Engineer: The target is a Dyella antitoxin Xre/MbcA/ParS toxin-binding domain-containing protein: MMAEKSCFEKILVDIRRVDAMRDTLLSEAFSALEIMQSNLASMLLLNVGDRHLAERWMSTHRRAFGGRTAYEMLVDGELDVVWEKVSSEGREFDSIELGS

The starting nanobody, numbered sequentially rather than by antibody convention, is: QVQLQESGGGLVQAGGSLRLSCAASGYTGPFWLTGWYRQAPGKEREFVAAIFDDGNIFYADSVKGRFTISRDNAKNTVYLQMNSLKPEDTAVYYCAALISDKSSYSYWGQGTQVTVSS

Analyst: All structures and outcomes here are computed predictions, not measurements.

Engineer: In which direction does arginine in place of the binder's Ser106 push binding?

Analyst: Sharply downward, by prediction. This CDR3 serine rests against target Leu46 and hydrogen-bonds to its backbone. With arginine, no reliable binding arrangement emerges, so the parent sequence keeps serine.

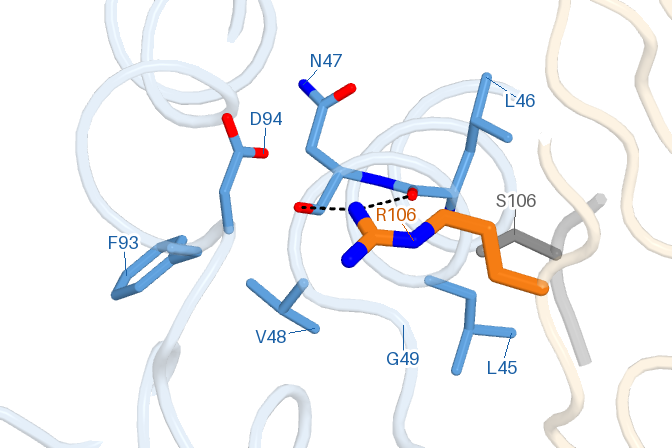
Arginine (orange) in place of Ser106 (gray), with target residues including Leu46 and Asn47 (blue). Dashes in these pictures mark polar contacts in a single prediction; the description keeps to bonds found in a majority of the models.

Engineer: How does aspartate in place of Phe58 look for binding?

Analyst: Poor; predicted binding deteriorates greatly. The CDR2 ring lies against target Asn39 and Trp83. Aspartate offers charge instead of a broad nonpolar surface, perhaps explaining why the complex becomes uncertain.

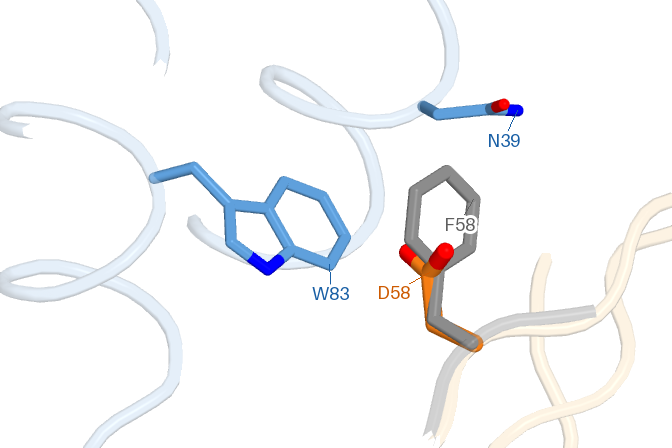
Aspartate in place of Phe58, overlaid on the earlier pose, with target Asn39 and Trp83.

Engineer: How do arginine in place of Ser104 and leucine in place of Ser106 affect recognition?

Analyst: Modelled recognition suffers badly. In CDR3, Ser104 only skims target Leu45 and Gly49 through Arg51, while Ser106 bonds to the target backbone. The design has no dependable placement, and neither replacement can be blamed alone.

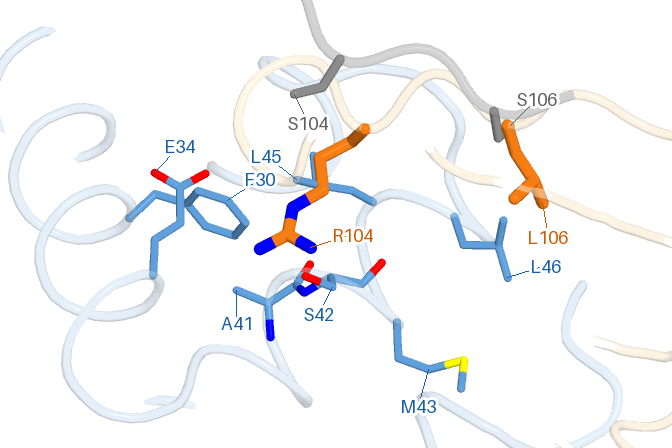
Arginine and leucine in place of Ser104 and Ser106, overlaid on the earlier pose, with target Glu34, Leu45 and Leu46.

Engineer: Is complex formation favoured or disfavoured by aspartate in place of the binder's Leu98?

Analyst: Strongly disfavoured in the prediction, with no convincing fit. This CDR3 leucine nestles against target Ser42, Leu45 and Leu46, and burying a carboxylate beside those leucines is probably costly.

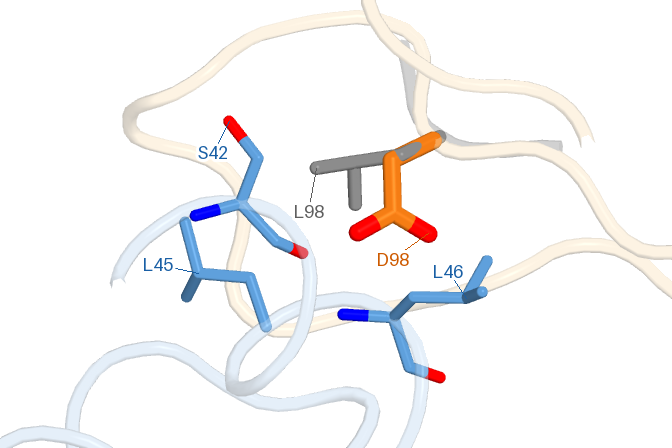
Aspartate in place of binder Leu98, overlaid on the earlier pose, with target Ser42, Leu45 and Leu46.

Engineer: True or false: valine in place of Leu33, with arginine in place of Ser104, changes binding very little.

Analyst: False; predicted binding improves, and this becomes the parent sequence. In CDR1, the smaller valine keeps target Ser42 and Leu46 but gives up Met43. Arg104 merely brushes target Gly49 and Asp50, while framework Tyr37 gains packing against target Asn47. Either replacement could be responsible.

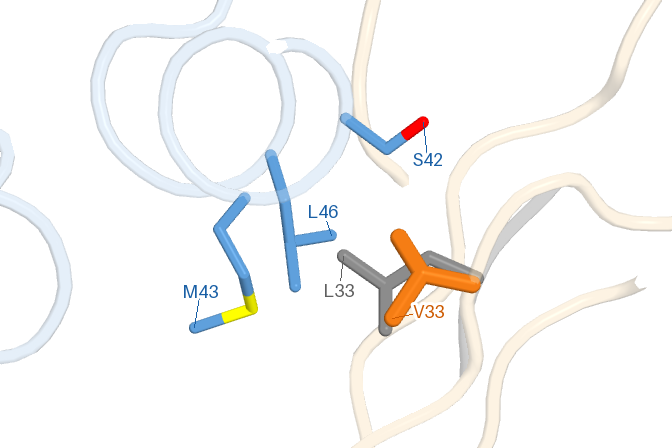
Valine in place of Leu33, with target Ser42, Met43 and Leu46.

Engineer: On this parent sequence, is the design with arginine in place of Ser106 the better binder?

Analyst: Yes, predicted better, and it carries forward. Arginine preserves serine's contacts with target Leu46 and reaches Gly49. Binder Trp32 gains target Ser38, Ala41 and Ser42, while binder Phe52 and Leu98 lose Ser42. Given its earlier failure, Arg106 apparently depends on Val33, Arg104 or both.

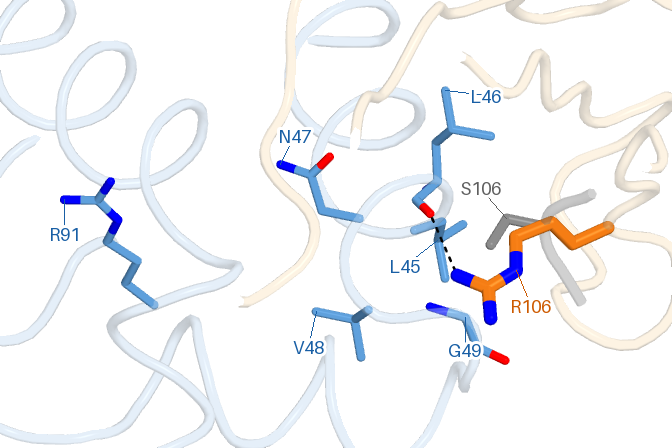
Arginine in place of Ser106, with target Leu46, Asn47 and Gly49.

Engineer: In which direction does aspartate in place of Phe58 push binding now?

Analyst: Steeply downward, as modelled. The ring now lies against target Trp83 and Ser87, and losing that packing plausibly explains the unsettled complex.

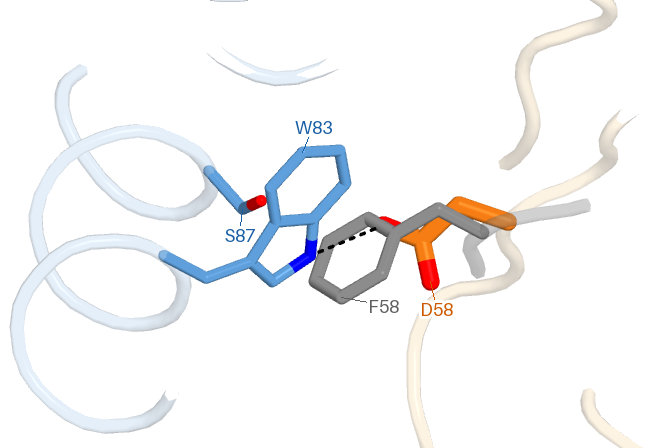
Aspartate in place of Phe58, with target Trp83 and Ser87.

Engineer: How does isoleucine in place of Gly35 look?

Analyst: Poor; expected binding falls a long way. This CDR1 glycine grazes target Leu46, whereas isoleucine grazes Met43 with the binder sitting differently. There may be no room for a branched side chain in the original arrangement.

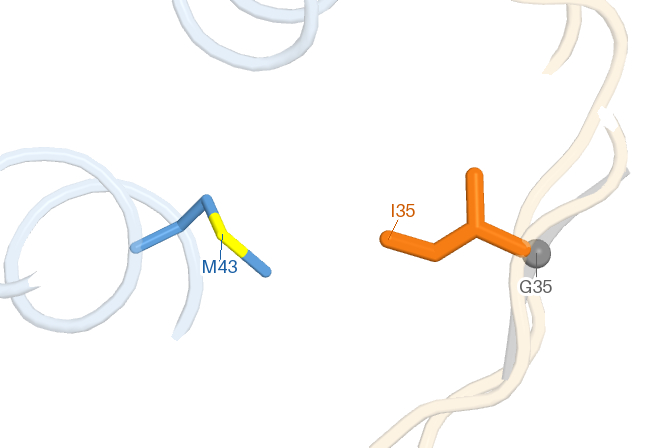
Isoleucine in place of Gly35, with the earlier binder overlaid on the new pose, beside target Met43.

Engineer: Could you help me understand how serine in place of Asp53, plus aspartate in place of Phe58, affects recognition?

Analyst: Predicted recognition suffers severely, leaving no trustworthy arrangement. Asp53 in CDR2 has no lasting target contact, and removing its charge does not appear to offset losing the ring against target Trp83 and Ser87.

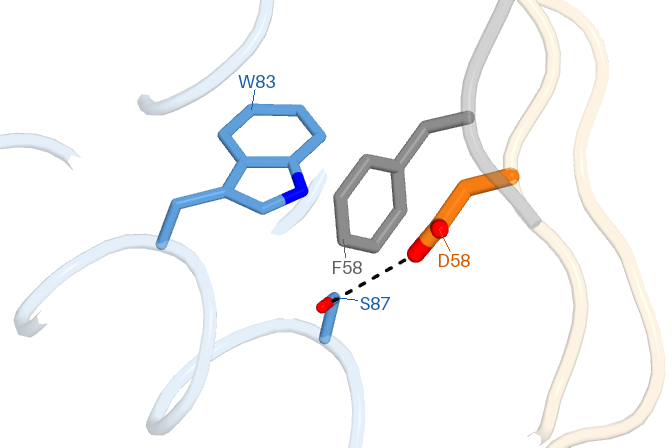
Aspartate in place of Phe58, beside target Trp83 and Ser87.

Engineer: Is complex formation favoured or disfavoured by alanine in place of Trp32 together with aspartate in place of Phe58?

Analyst: Neither; it is predicted about the same, so the parent sequence stays. Trp32 in CDR1 covers target Glu34, Ala41, Ser42 and Leu45 and hydrogen-bonds to Ser38; alanine scarcely reaches Ser42. Asp58 now hydrogen-bonds to target Trp83 and Ser87, and Arg104 forms a salt bridge with target Glu34. Losses, including binder Asn56's bond to target Asn39, may balance those gains.

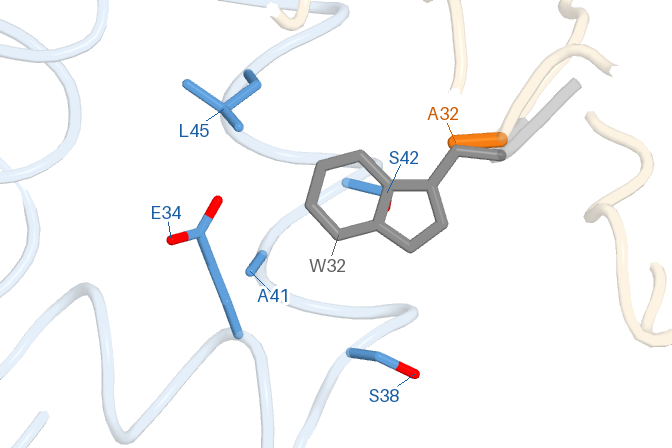
Alanine in place of Trp32, with target Glu34, Ser38, Ala41, Ser42 and Leu45.

Engineer: True or false: alanine in place of Trp32, alone, changes binding very little.

Analyst: False; computed binding improves, giving a new parent sequence. The tryptophan's contacts largely vanish, but the binder shifts, and its Phe52 and Leu98 regain target Ser42. The bulky ring may have hindered their seating. The comparison also suggests that Asp58 cancels this benefit in the previous design.

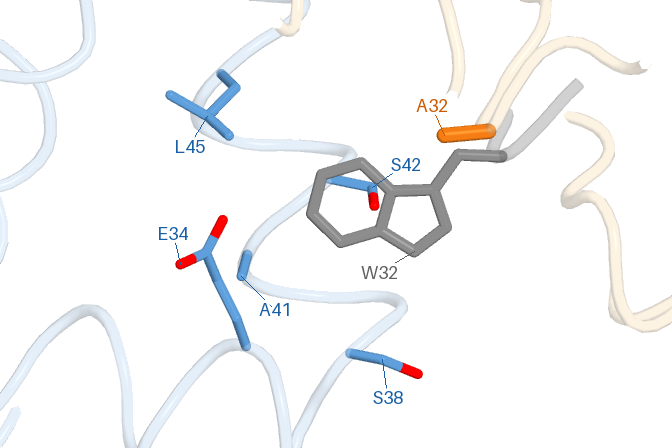
Alanine in place of Trp32, beside target Ser38, Ser42 and Leu45.

Engineer: Is the design with glutamate in place of Phe52 the better binder?

Analyst: No, predicted far worse, without a credible complex. This CDR2 ring sits among target Asn39, Ser42, Met43 and Trp83, where a flexible, charged side chain probably substitutes poorly.

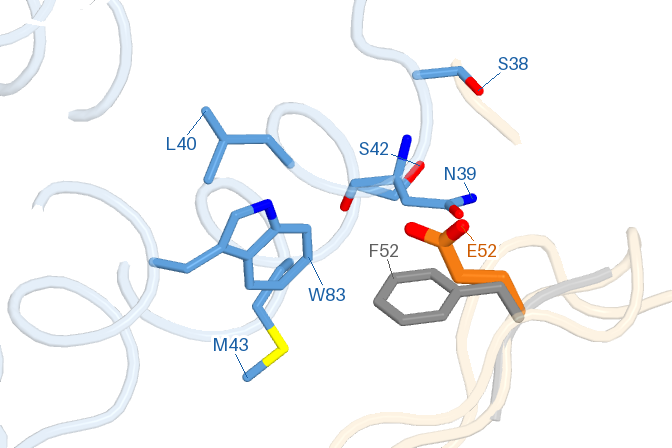
Glutamate in place of Phe52, overlaid on the earlier pose, with target Asn39, Ser42, Met43 and Trp83.

Engineer: Which way does isoleucine in place of Phe52 push binding?

Analyst: Far downward, by prediction. Isoleucine is nonpolar, yet the binder's placement becomes doubtful, suggesting that target Met43 and Trp83 need more than hydrophobicity.

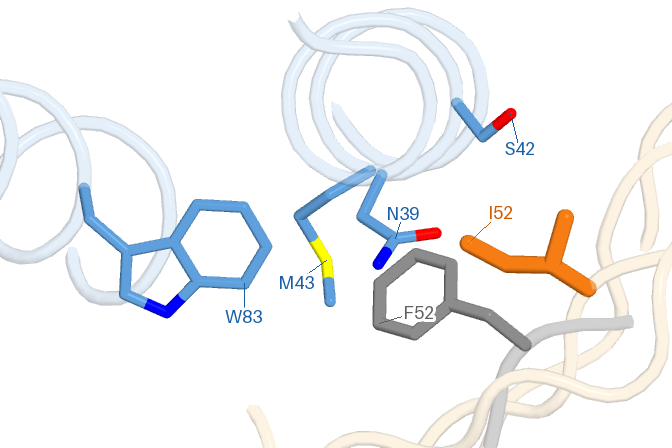
Isoleucine in place of Phe52, with target Asn39, Ser42, Met43 and Trp83.

Engineer: How does leucine in place of Phe52 look?

Analyst: Poor; modelled binding deteriorates heavily, again with no clear fit. Different branching does not help, so that patch likely needs the ring's size and flat face.

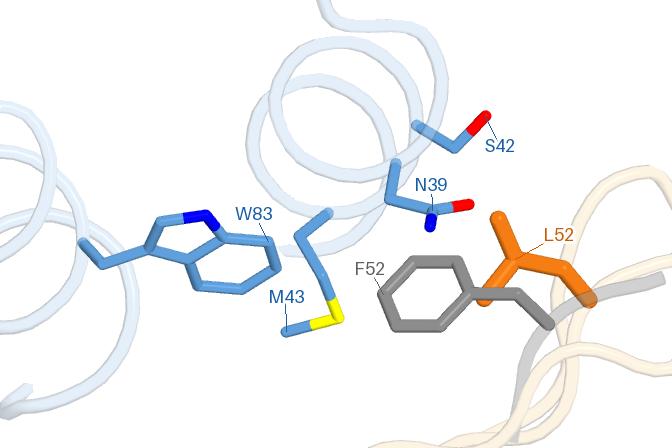
Leucine in place of Phe52, with target Asn39, Ser42, Met43 and Trp83.

Engineer: I wonder what arginine in place of Tyr105 does to recognition.

Analyst: Predicted recognition looks essentially the same. Neither side chain at this CDR3 position consistently meets the target, which fits that indifference. Tyrosine stays.

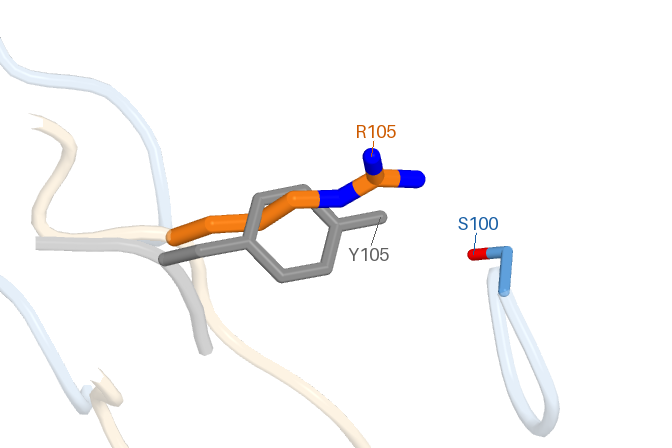
Arginine in place of Tyr105, with target Ser100.

Engineer: Is complex formation favoured or disfavoured by serine in place of Ala50 plus tyrosine in place of Phe58?

Analyst: Disfavoured, as computed. Both replacements add a hydroxyl to CDR2. Position 50 still only grazes target Met43, while tyrosine keeps target Trp83 but loses Ser87, and the binder shifts. Either hydroxyl might disturb the fit.

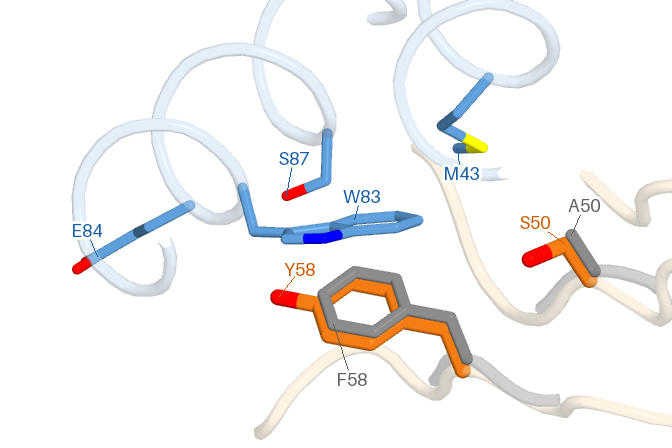
Serine and tyrosine in place of Ala50 and Phe58, with target Met43, Trp83, Glu84 and Ser87.

Engineer: True or false: compared with the parent sequence, tyrosine in place of Val33 changes binding very little.

Analyst: False; predicted binding deteriorates drastically, with no reliable arrangement. Valine fits against target Ser42 and Leu46, where a large ring probably crowds the helix.

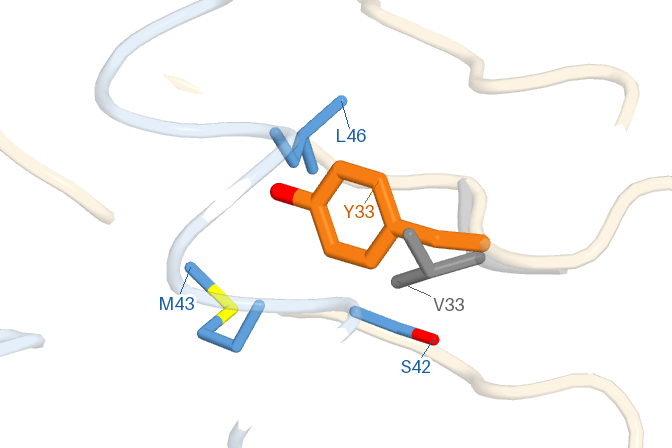
Tyrosine in place of Val33, overlaid on the earlier pose, with target Ser42, Met43 and Leu46.

Engineer: Which design is best overall?

Analyst: The one carrying Ala32, Val33, Arg104 and Arg106. It is predicted to bind far better than the start, with moderate confidence in its interface: QVQLQESGGGLVQAGGSLRLSCAASGYTGPFAVTGWYRQAPGKEREFVAAIFDDGNIFYADSVKGRFTISRDNAKNTVYLQMNSLKPEDTAVYYCAALISDKSRYRYWGQGTQVTVSS

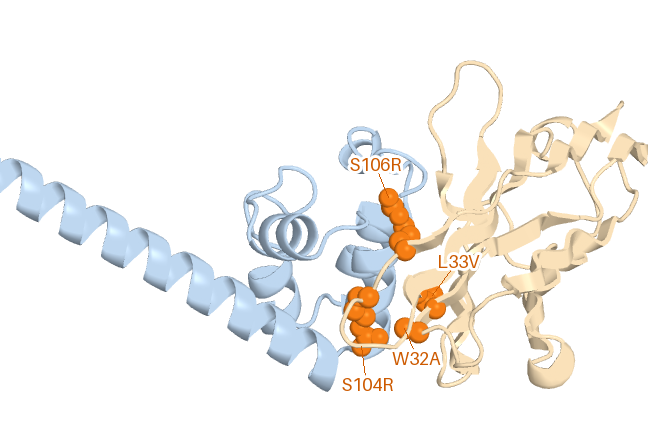
The final complex, with the target pale blue, the binder pale orange and the replaced side chains as orange spheres.

Engineer: What does this target want from a binder?

Analyst: The predictions favour nonpolar cover for its helical Ser42, Met43, Leu45, Leu46 and Trp83. On the binder, that means phenylalanines at 52 and 58, leucine at 98 and a compact aliphatic residue at 33, supported by Phe47 and Ala96.

Polar contacts complete the modelled interface: binder Asp54 and Asn56 hydrogen-bond to target Asn39, and binder Tyr37 to target Asn47. Binder Arg104 pairs with target Glu34, though its own contribution is never isolated. Arg106 bonds to the target backbone at Leu46 and Asn47, but helps only once Val33 and Arg104 have been introduced.

The predictions argue against bulk at binder positions 32 and 35, a large ring at 33, aliphatic substitutes at 52, and acidic side chains at 52, 58 or 98.